Scientist: A methionine on one strand of NifB, our target, sits in the middle of the site, and a helical minibinder is modelled against it.

The target sequence is MSFKVAIASSDGENVNQHFGKADHFLIFEIDDGNYKFLESRSIVPSCGGEETIDHTREQTMKLISDVKAVLVSNIGPQPIETLIANNIVPYMTSMNIDDALKELISLKKFKD

The starting binder is LEEMIRKLLEKALREGKEDEFAQLQFEKIKIYGYDRVMFILHRLWLRYLAKEDDENAMKTIKIIVMVSYMVEKANN

How does it sit?

Colleague: The binder's third helix lies along the target strand from Val89 to Met92, and its fourth helix meets the target helix bearing Pro77, Ile80, Glu81 and Ile84. All structures and outcomes here are computed predictions, with no experiment to confirm them.

Scientist: Then take each binder mutant against the best design so far, initially the starting one. What does Phe39Asn+Trp45Met+Ser68Trp+Glu72Val do?

Colleague: The modelled interface deteriorates sharply, and no reliable binding mode emerges. Originally Phe39 covers the target's Met92, Thr93 and Ser94, Trp45 rests on its Val89, and Ser68 and Glu72 flank its Pro77. Lost aromatic packing or crowding at the proline could be responsible, but the substitutions can't be separated.

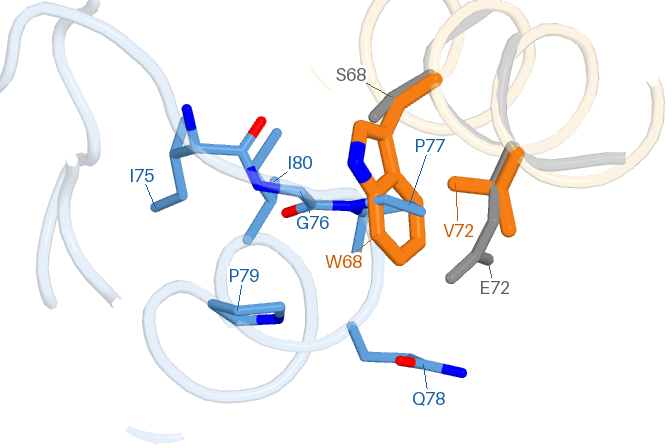
Ser68Trp and Glu72Val laid onto the earlier pose near target Pro77 and Ile80, with old side chains gray, new ones orange and target residues blue. Dashes in these pictures mark polar contacts in a single prediction; the description keeps to bonds found in a majority of the models.

Scientist: And Ser68Leu?

Colleague: It is predicted to be neutral. Leucine touches the target's Pro77 as serine does, so a nonpolar side chain of that size seems to fit without adding anything. Serine stays.

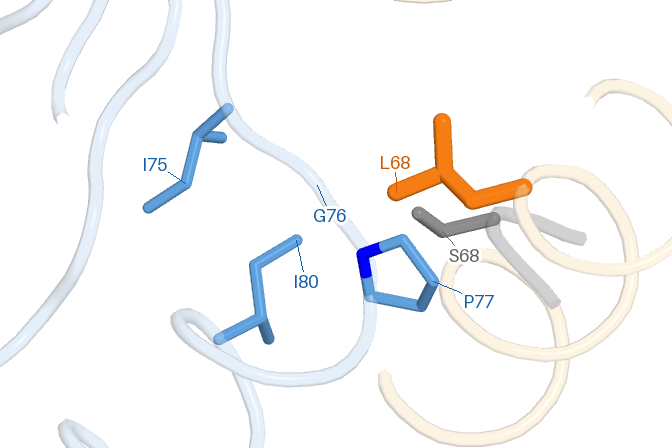
Ser68Leu beside target Ile75, Gly76, Pro77 and Ile80.

Scientist: How does Tyr34Trp+Phe39Val fare?

Colleague: It is inferior by the score. Trp34 keeps the hydrogen bond to the target's Asn74 but loses tyrosine's packing there and on Met92. Val39 reaches Met92 but not Thr93 or Ser94, and the binder's His42 leaves target Tyr91. Thinner coverage of this strand and its adjoining loops is the likely cost.

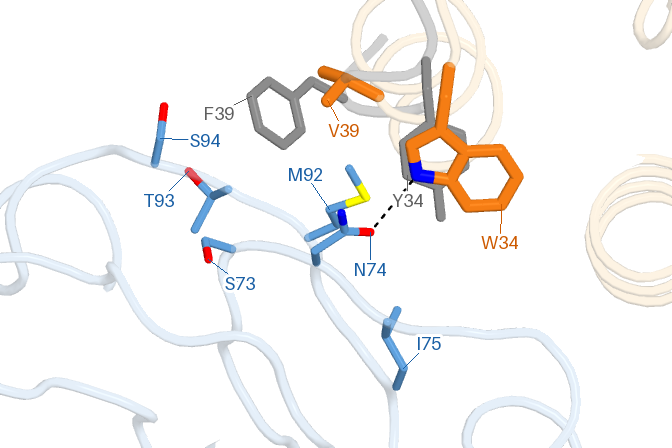
Tyr34Trp and Phe39Val near target Asn74, Met92, Thr93 and Ser94.

Scientist: What about Glu52Tyr+Glu72Ser?

Colleague: That pair is predicted to destabilize the complex severely, leaving its arrangement uncertain. Glu52, in a binder loop, has no persistent partner to lose, and Glu72 only leans on the target's Pro77. Those contacts don't explain so large an effect.

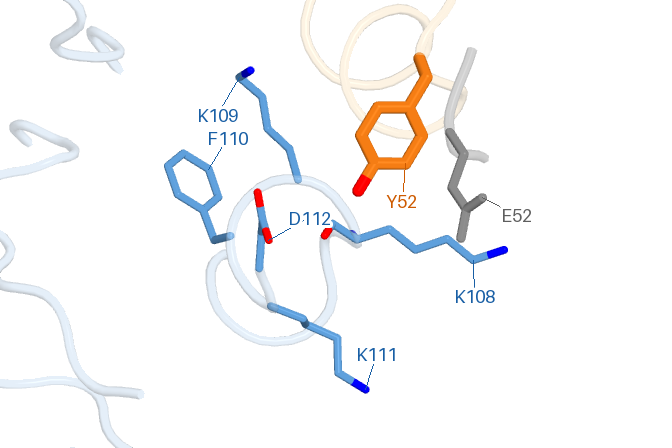
Glu52Tyr near the target stretch from Lys108 to Asp112.

Scientist: Suppose we take Val65Glu.

Colleague: The prediction is strongly deleterious, with no dependable placement of the binder. Val65, on the fourth helix, packs against the target's Ile80 and Glu81. Glutamate would put a negative charge against a hydrocarbon side chain and beside another acid, which plausibly explains the loss.

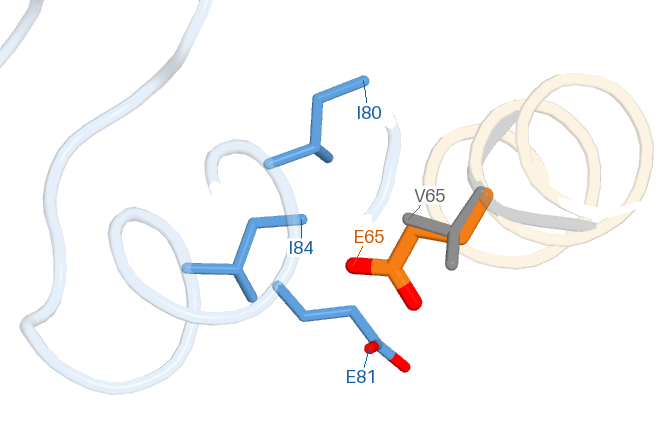
Val65Glu laid onto the earlier pose against target Ile80, Glu81 and Ile84.

Scientist: What happens with Ser68Gln?

Colleague: The modelled interface deteriorates badly, and the docking becomes uncertain. Since leucine fits beside the target's Pro77, size alone is an unlikely cause. I infer that glutamine carries its amide into a spot that offers it little hydrogen bonding.

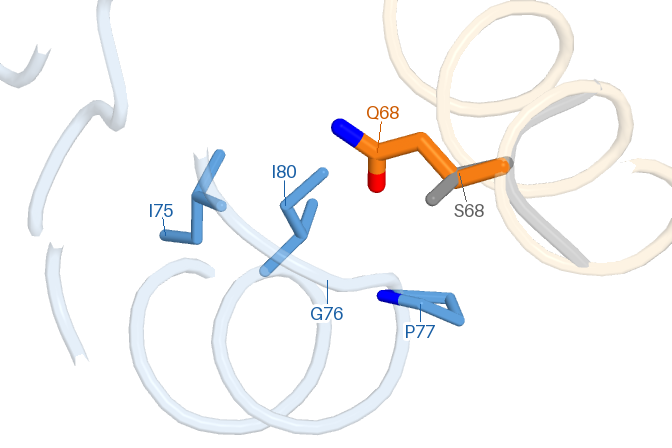
Ser68Gln laid onto the earlier pose near target Ile75, Pro77 and Ile80.

Scientist: And Asp35Asn+Leu46Ile?

Colleague: This mutant is superior by the score and becomes the best design so far. Both positions are on the third helix. Ile46 keeps leucine's packing on the target's Tyr91 and Leu107 and adds Glu103. Asp35 only grazes target Met92, while Asn35 grazes Asn74 too, and the binder's Tyr34 loses its hydrogen bond to Asn74. Either the branched side chain's fit or the removal of a charge could be helping.

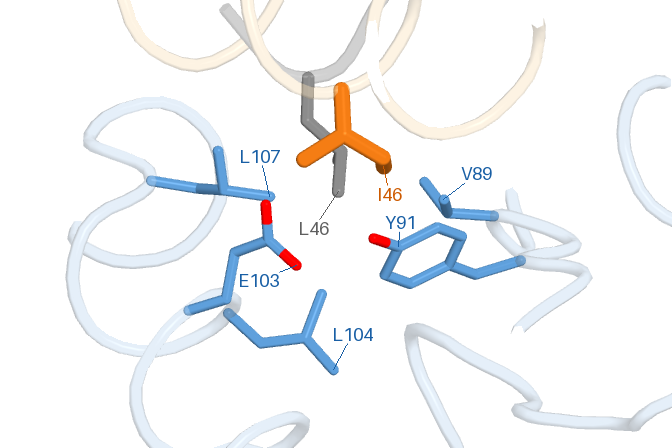
Leu46Ile among target Tyr91, Glu103 and Leu107.

Scientist: What does Ser68Asp do on that background?

Colleague: It is predicted to destabilize the complex greatly, and the binder finds no convincing position. Where serine sits against the target's Pro77, a carboxylate would probably be shielded from water without a compensating charge.

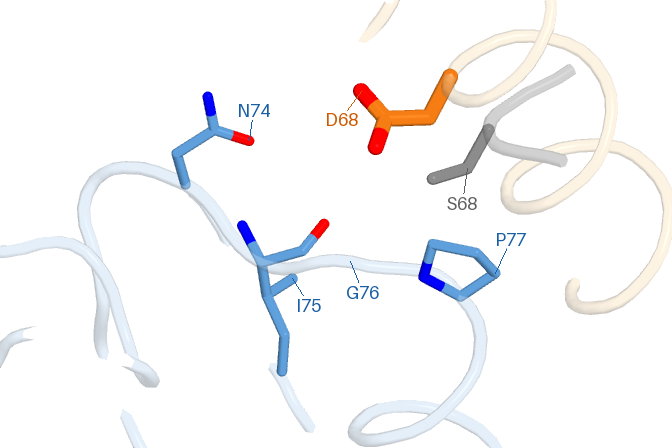
Ser68Asp near target Asn74, Ile75, Gly76 and Pro77.

Scientist: How about His42Phe?

Colleague: The modelled interface improves, so Phe42 is carried forward. In the preceding design, His42 packs on the target's Tyr91 and Met92 and hydrogen-bonds to the Met92 backbone. Phenylalanine gives up that bond, keeps the packing and also reaches Ile80 and Pro90. This hollow between the target's strand and helix is largely nonpolar, and filling it appears to be worth more than the bond.

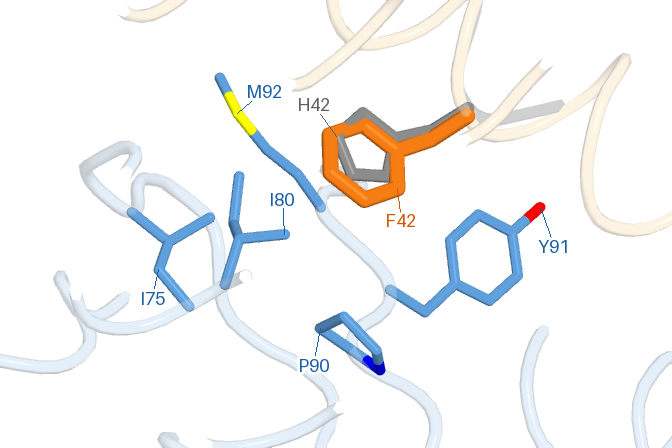
His42Phe among target Ile75, Ile80, Pro90, Tyr91 and Met92.

Scientist: And Phe39Met?

Colleague: By the score, it makes no real difference. Methionine covers the target's Met92, Thr93 and Ser94 as phenylalanine does, and adds Ser73. Meanwhile the binder's Phe42 picks up target Ile75, and its Ala50 picks up Leu107. An aromatic ring seems unnecessary at 39, but Phe39 stays for now.

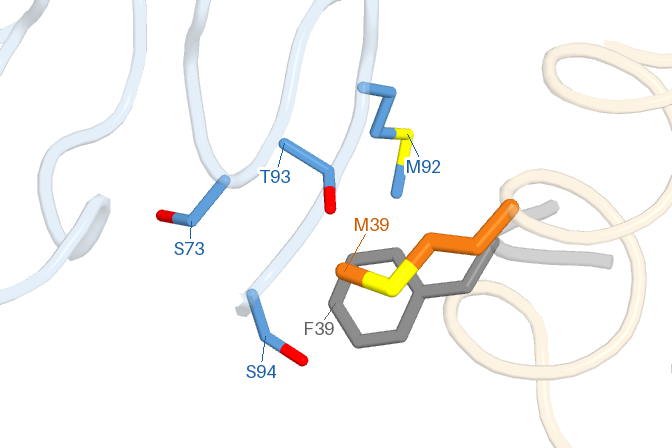
Phe39Met against target Ser73, Met92, Thr93 and Ser94.

Scientist: What is the outcome for Tyr34Ser+Phe42Trp+Leu49Trp+Ser68Lys?

Colleague: It is far inferior by the score. Ser34 loses tyrosine's packing on target Met92 and its hydrogen bond to the Ile75 backbone, and the binder's Met38 also leaves Met92. Trp42 keeps phenylalanine's partners, and Trp49 stays on target Val89. Lys68 bonds to the Ile75 backbone itself, but brings a charge against the target's Pro77 and Ile80. That charge and the uncovering of Met92 are both suspects.

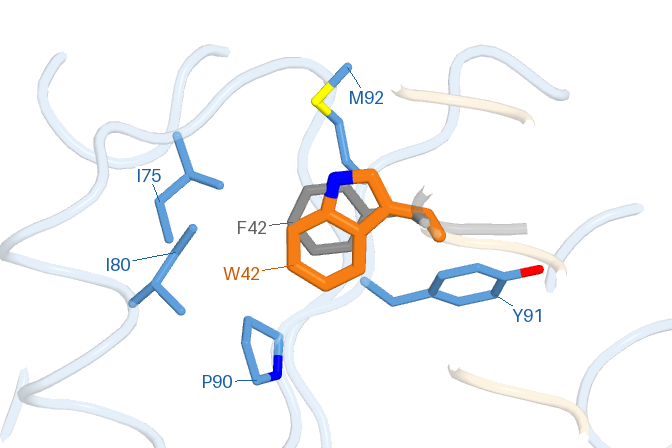
Phe42Trp among target Ile80, Pro90, Tyr91 and Met92.

Scientist: And Leu49Trp+Asp54Trp?

Colleague: The predicted effect is neutral, and neither is kept. Trp49 extends from the target's Val89 to its Lys68, Lys109 and Phe110. Trp54 meets target Lys109, where aspartate has no lasting contact, while the binder's Tyr69 loses its packing on target Glu81. Extra surface against flexible lysines at the rim may simply be worth little.

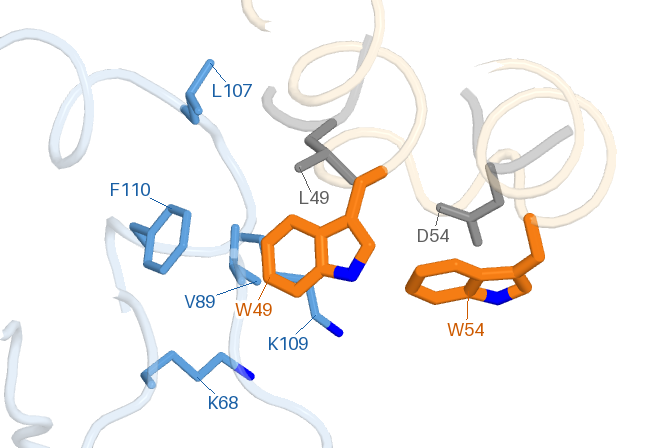
Leu49Trp and Asp54Trp near target Lys68, Val89, Lys109 and Phe110.

Scientist: What about Tyr34His+Phe39Met+Trp45Tyr+Tyr69Arg?

Colleague: Together they are predicted to stabilize the complex, and all four enter the best design so far. Arg69 stays on the target's Pro77 and replaces tyrosine's hydrogen bond to Glu81 with a salt bridge. Met39 adds target Ser73, and Phe42 gains Ile75. Against that, His34 loses the bond to the Ile75 backbone and only brushes target Asn74 and Met92, while Tyr45 keeps Val89 but gives up Ile84 and Pro90. The charge pair is an attractive explanation, since Phe39Met alone is neutral, but it isn't isolated.

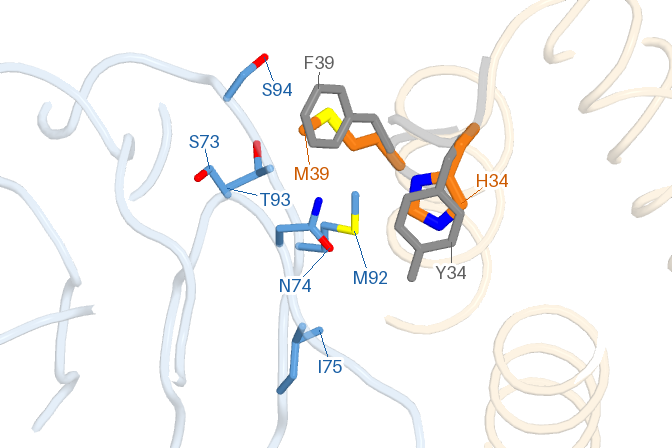
Phe39Met and Tyr34His near target Ser73, Asn74, Met92 and Ser94.

Scientist: What does Glu72Val do here?

Colleague: The modelled interface is essentially unchanged. Valine leans on the target's Pro77 just as glutamate does, so the charge appears dispensable at this position. Glu72 is retained.

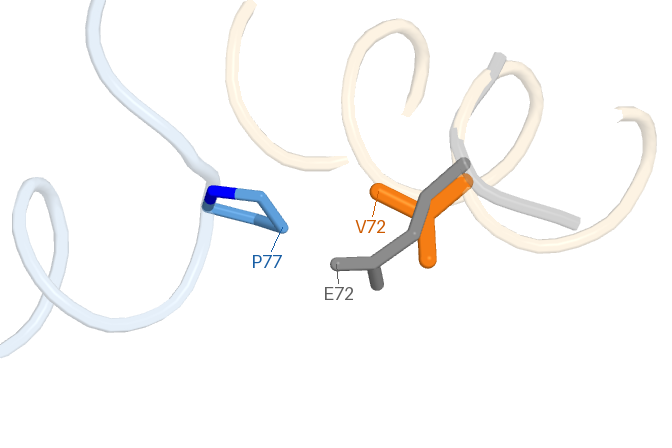
Glu72Val beside target Pro77.

Scientist: And Phe42His+Leu49Glu+Ile61Ala+Arg69Asn?

Colleague: That combination is predicted to be highly deleterious. His42 hydrogen-bonds to the backbone of target Pro90 and Met92 but no longer reaches Ile75 or Ile80. Ala61 loses target Ile80 and scarcely meets Ile84. Asn69 forfeits the salt bridge to target Glu81, and both Glu49 and Asp54 lose target Lys109. The change at 42 reverses an earlier gain, though the other losses probably contribute.

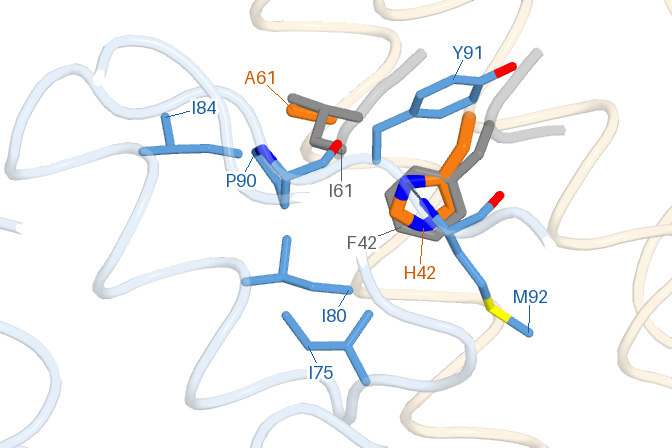
Phe42His and Ile61Ala near target Ile75, Ile80, Ile84 and Met92.

Scientist: How does Met39Lys+Arg43Gln+Glu52Phe+Glu72Asp compare?

Colleague: The modelled interface deteriorates. Lys39 hydrogen-bonds to the target's Ser94 but loses Ser73 and puts a charge near Met92. Gln43, like arginine, only skims target Tyr91 and Glu103. Phe52 gains packing on target Lys108, Lys109 and Lys111, and Asp72 stays on Pro77. The charge at 39 may be costly, but the contacts single out no cause.

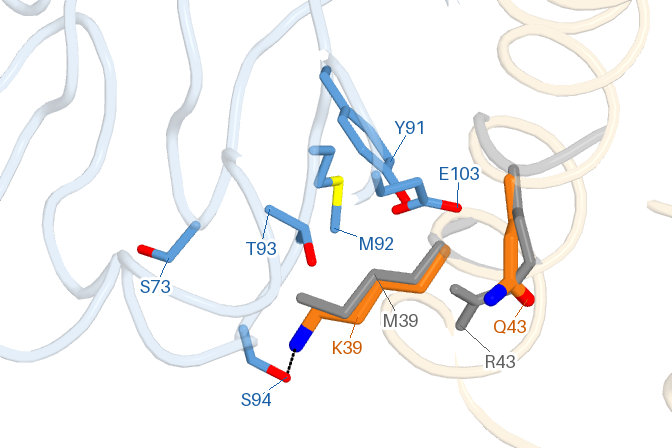
Met39Lys and Arg43Gln near target Tyr91, Met92, Ser94 and Glu103.

Scientist: And Tyr45Phe+Ser68Pro?

Colleague: A large destabilization of the complex is predicted. Phe45 still touches the target's Val89 and Pro68 its Pro77, although the binder's Glu72 slips off that proline. Proline lacks the backbone NH a helix needs, so it may distort the fourth helix, but an effect of losing tyrosine's hydroxyl can't be excluded.

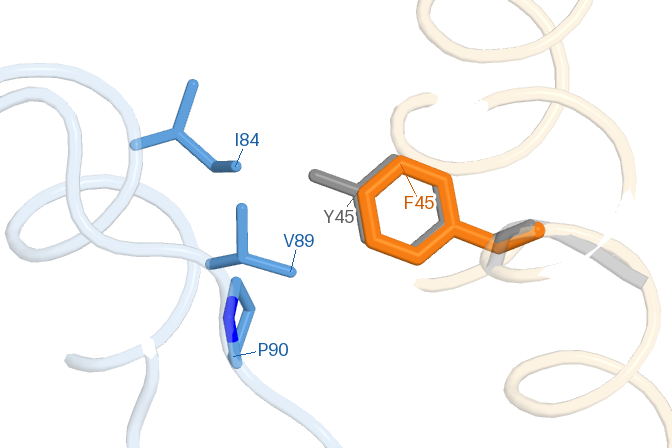
Tyr45Phe near target Ile84, Val89 and Pro90.

Scientist: Which design comes out best overall?

Colleague: The one carrying Tyr34His+Asp35Asn+Phe39Met+His42Phe+Trp45Tyr+Leu46Ile+Tyr69Arg. It is far superior to the start by the score, and its interface is modelled with confidence.

Its sequence is LEEMIRKLLEKALREGKEDEFAQLQFEKIKIYGHNRVMMILFRLYIRYLAKEDDENAMKTIKIIVMVSRMVEKANN

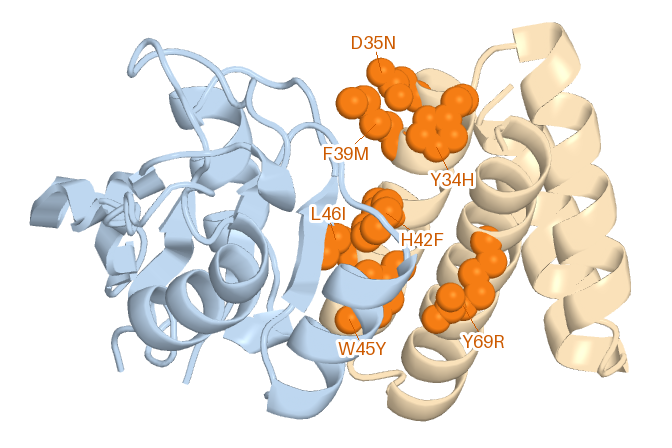
The whole final complex, with the target pale blue, the binder pale orange and side chains that differ from the start as orange spheres.

Scientist: So what does this target want from a binder?

Colleague: The predictions favor nonpolar packing across its strand and the neighboring helix. The clearest case is phenylalanine at binder position 42, among the target's Ile75, Ile80, Pro90, Tyr91 and Met92. Around it, methionine or phenylalanine at 39 joins Met38 over target Met92, Tyr45 and Leu49 cover Val89, and Ile46 meets Tyr91 and Leu107. On the fourth helix, Ile61 and Val65 supply hydrocarbon against target Ile80. At the edges, Arg69 pairs with target Glu81 and Asp54 with target Lys109, though neither bridge is tested alone.

Beside the target's Pro77, the predictions favor serine or leucine at 68 and accept glutamate or valine at 72. They argue against glutamate at 65 and glutamine or aspartate at 68, and less directly against tryptophan, lysine or proline at 68. Extra aromatic bulk toward the target's lysine-rich end brings no predicted gain in the mutants that carry it.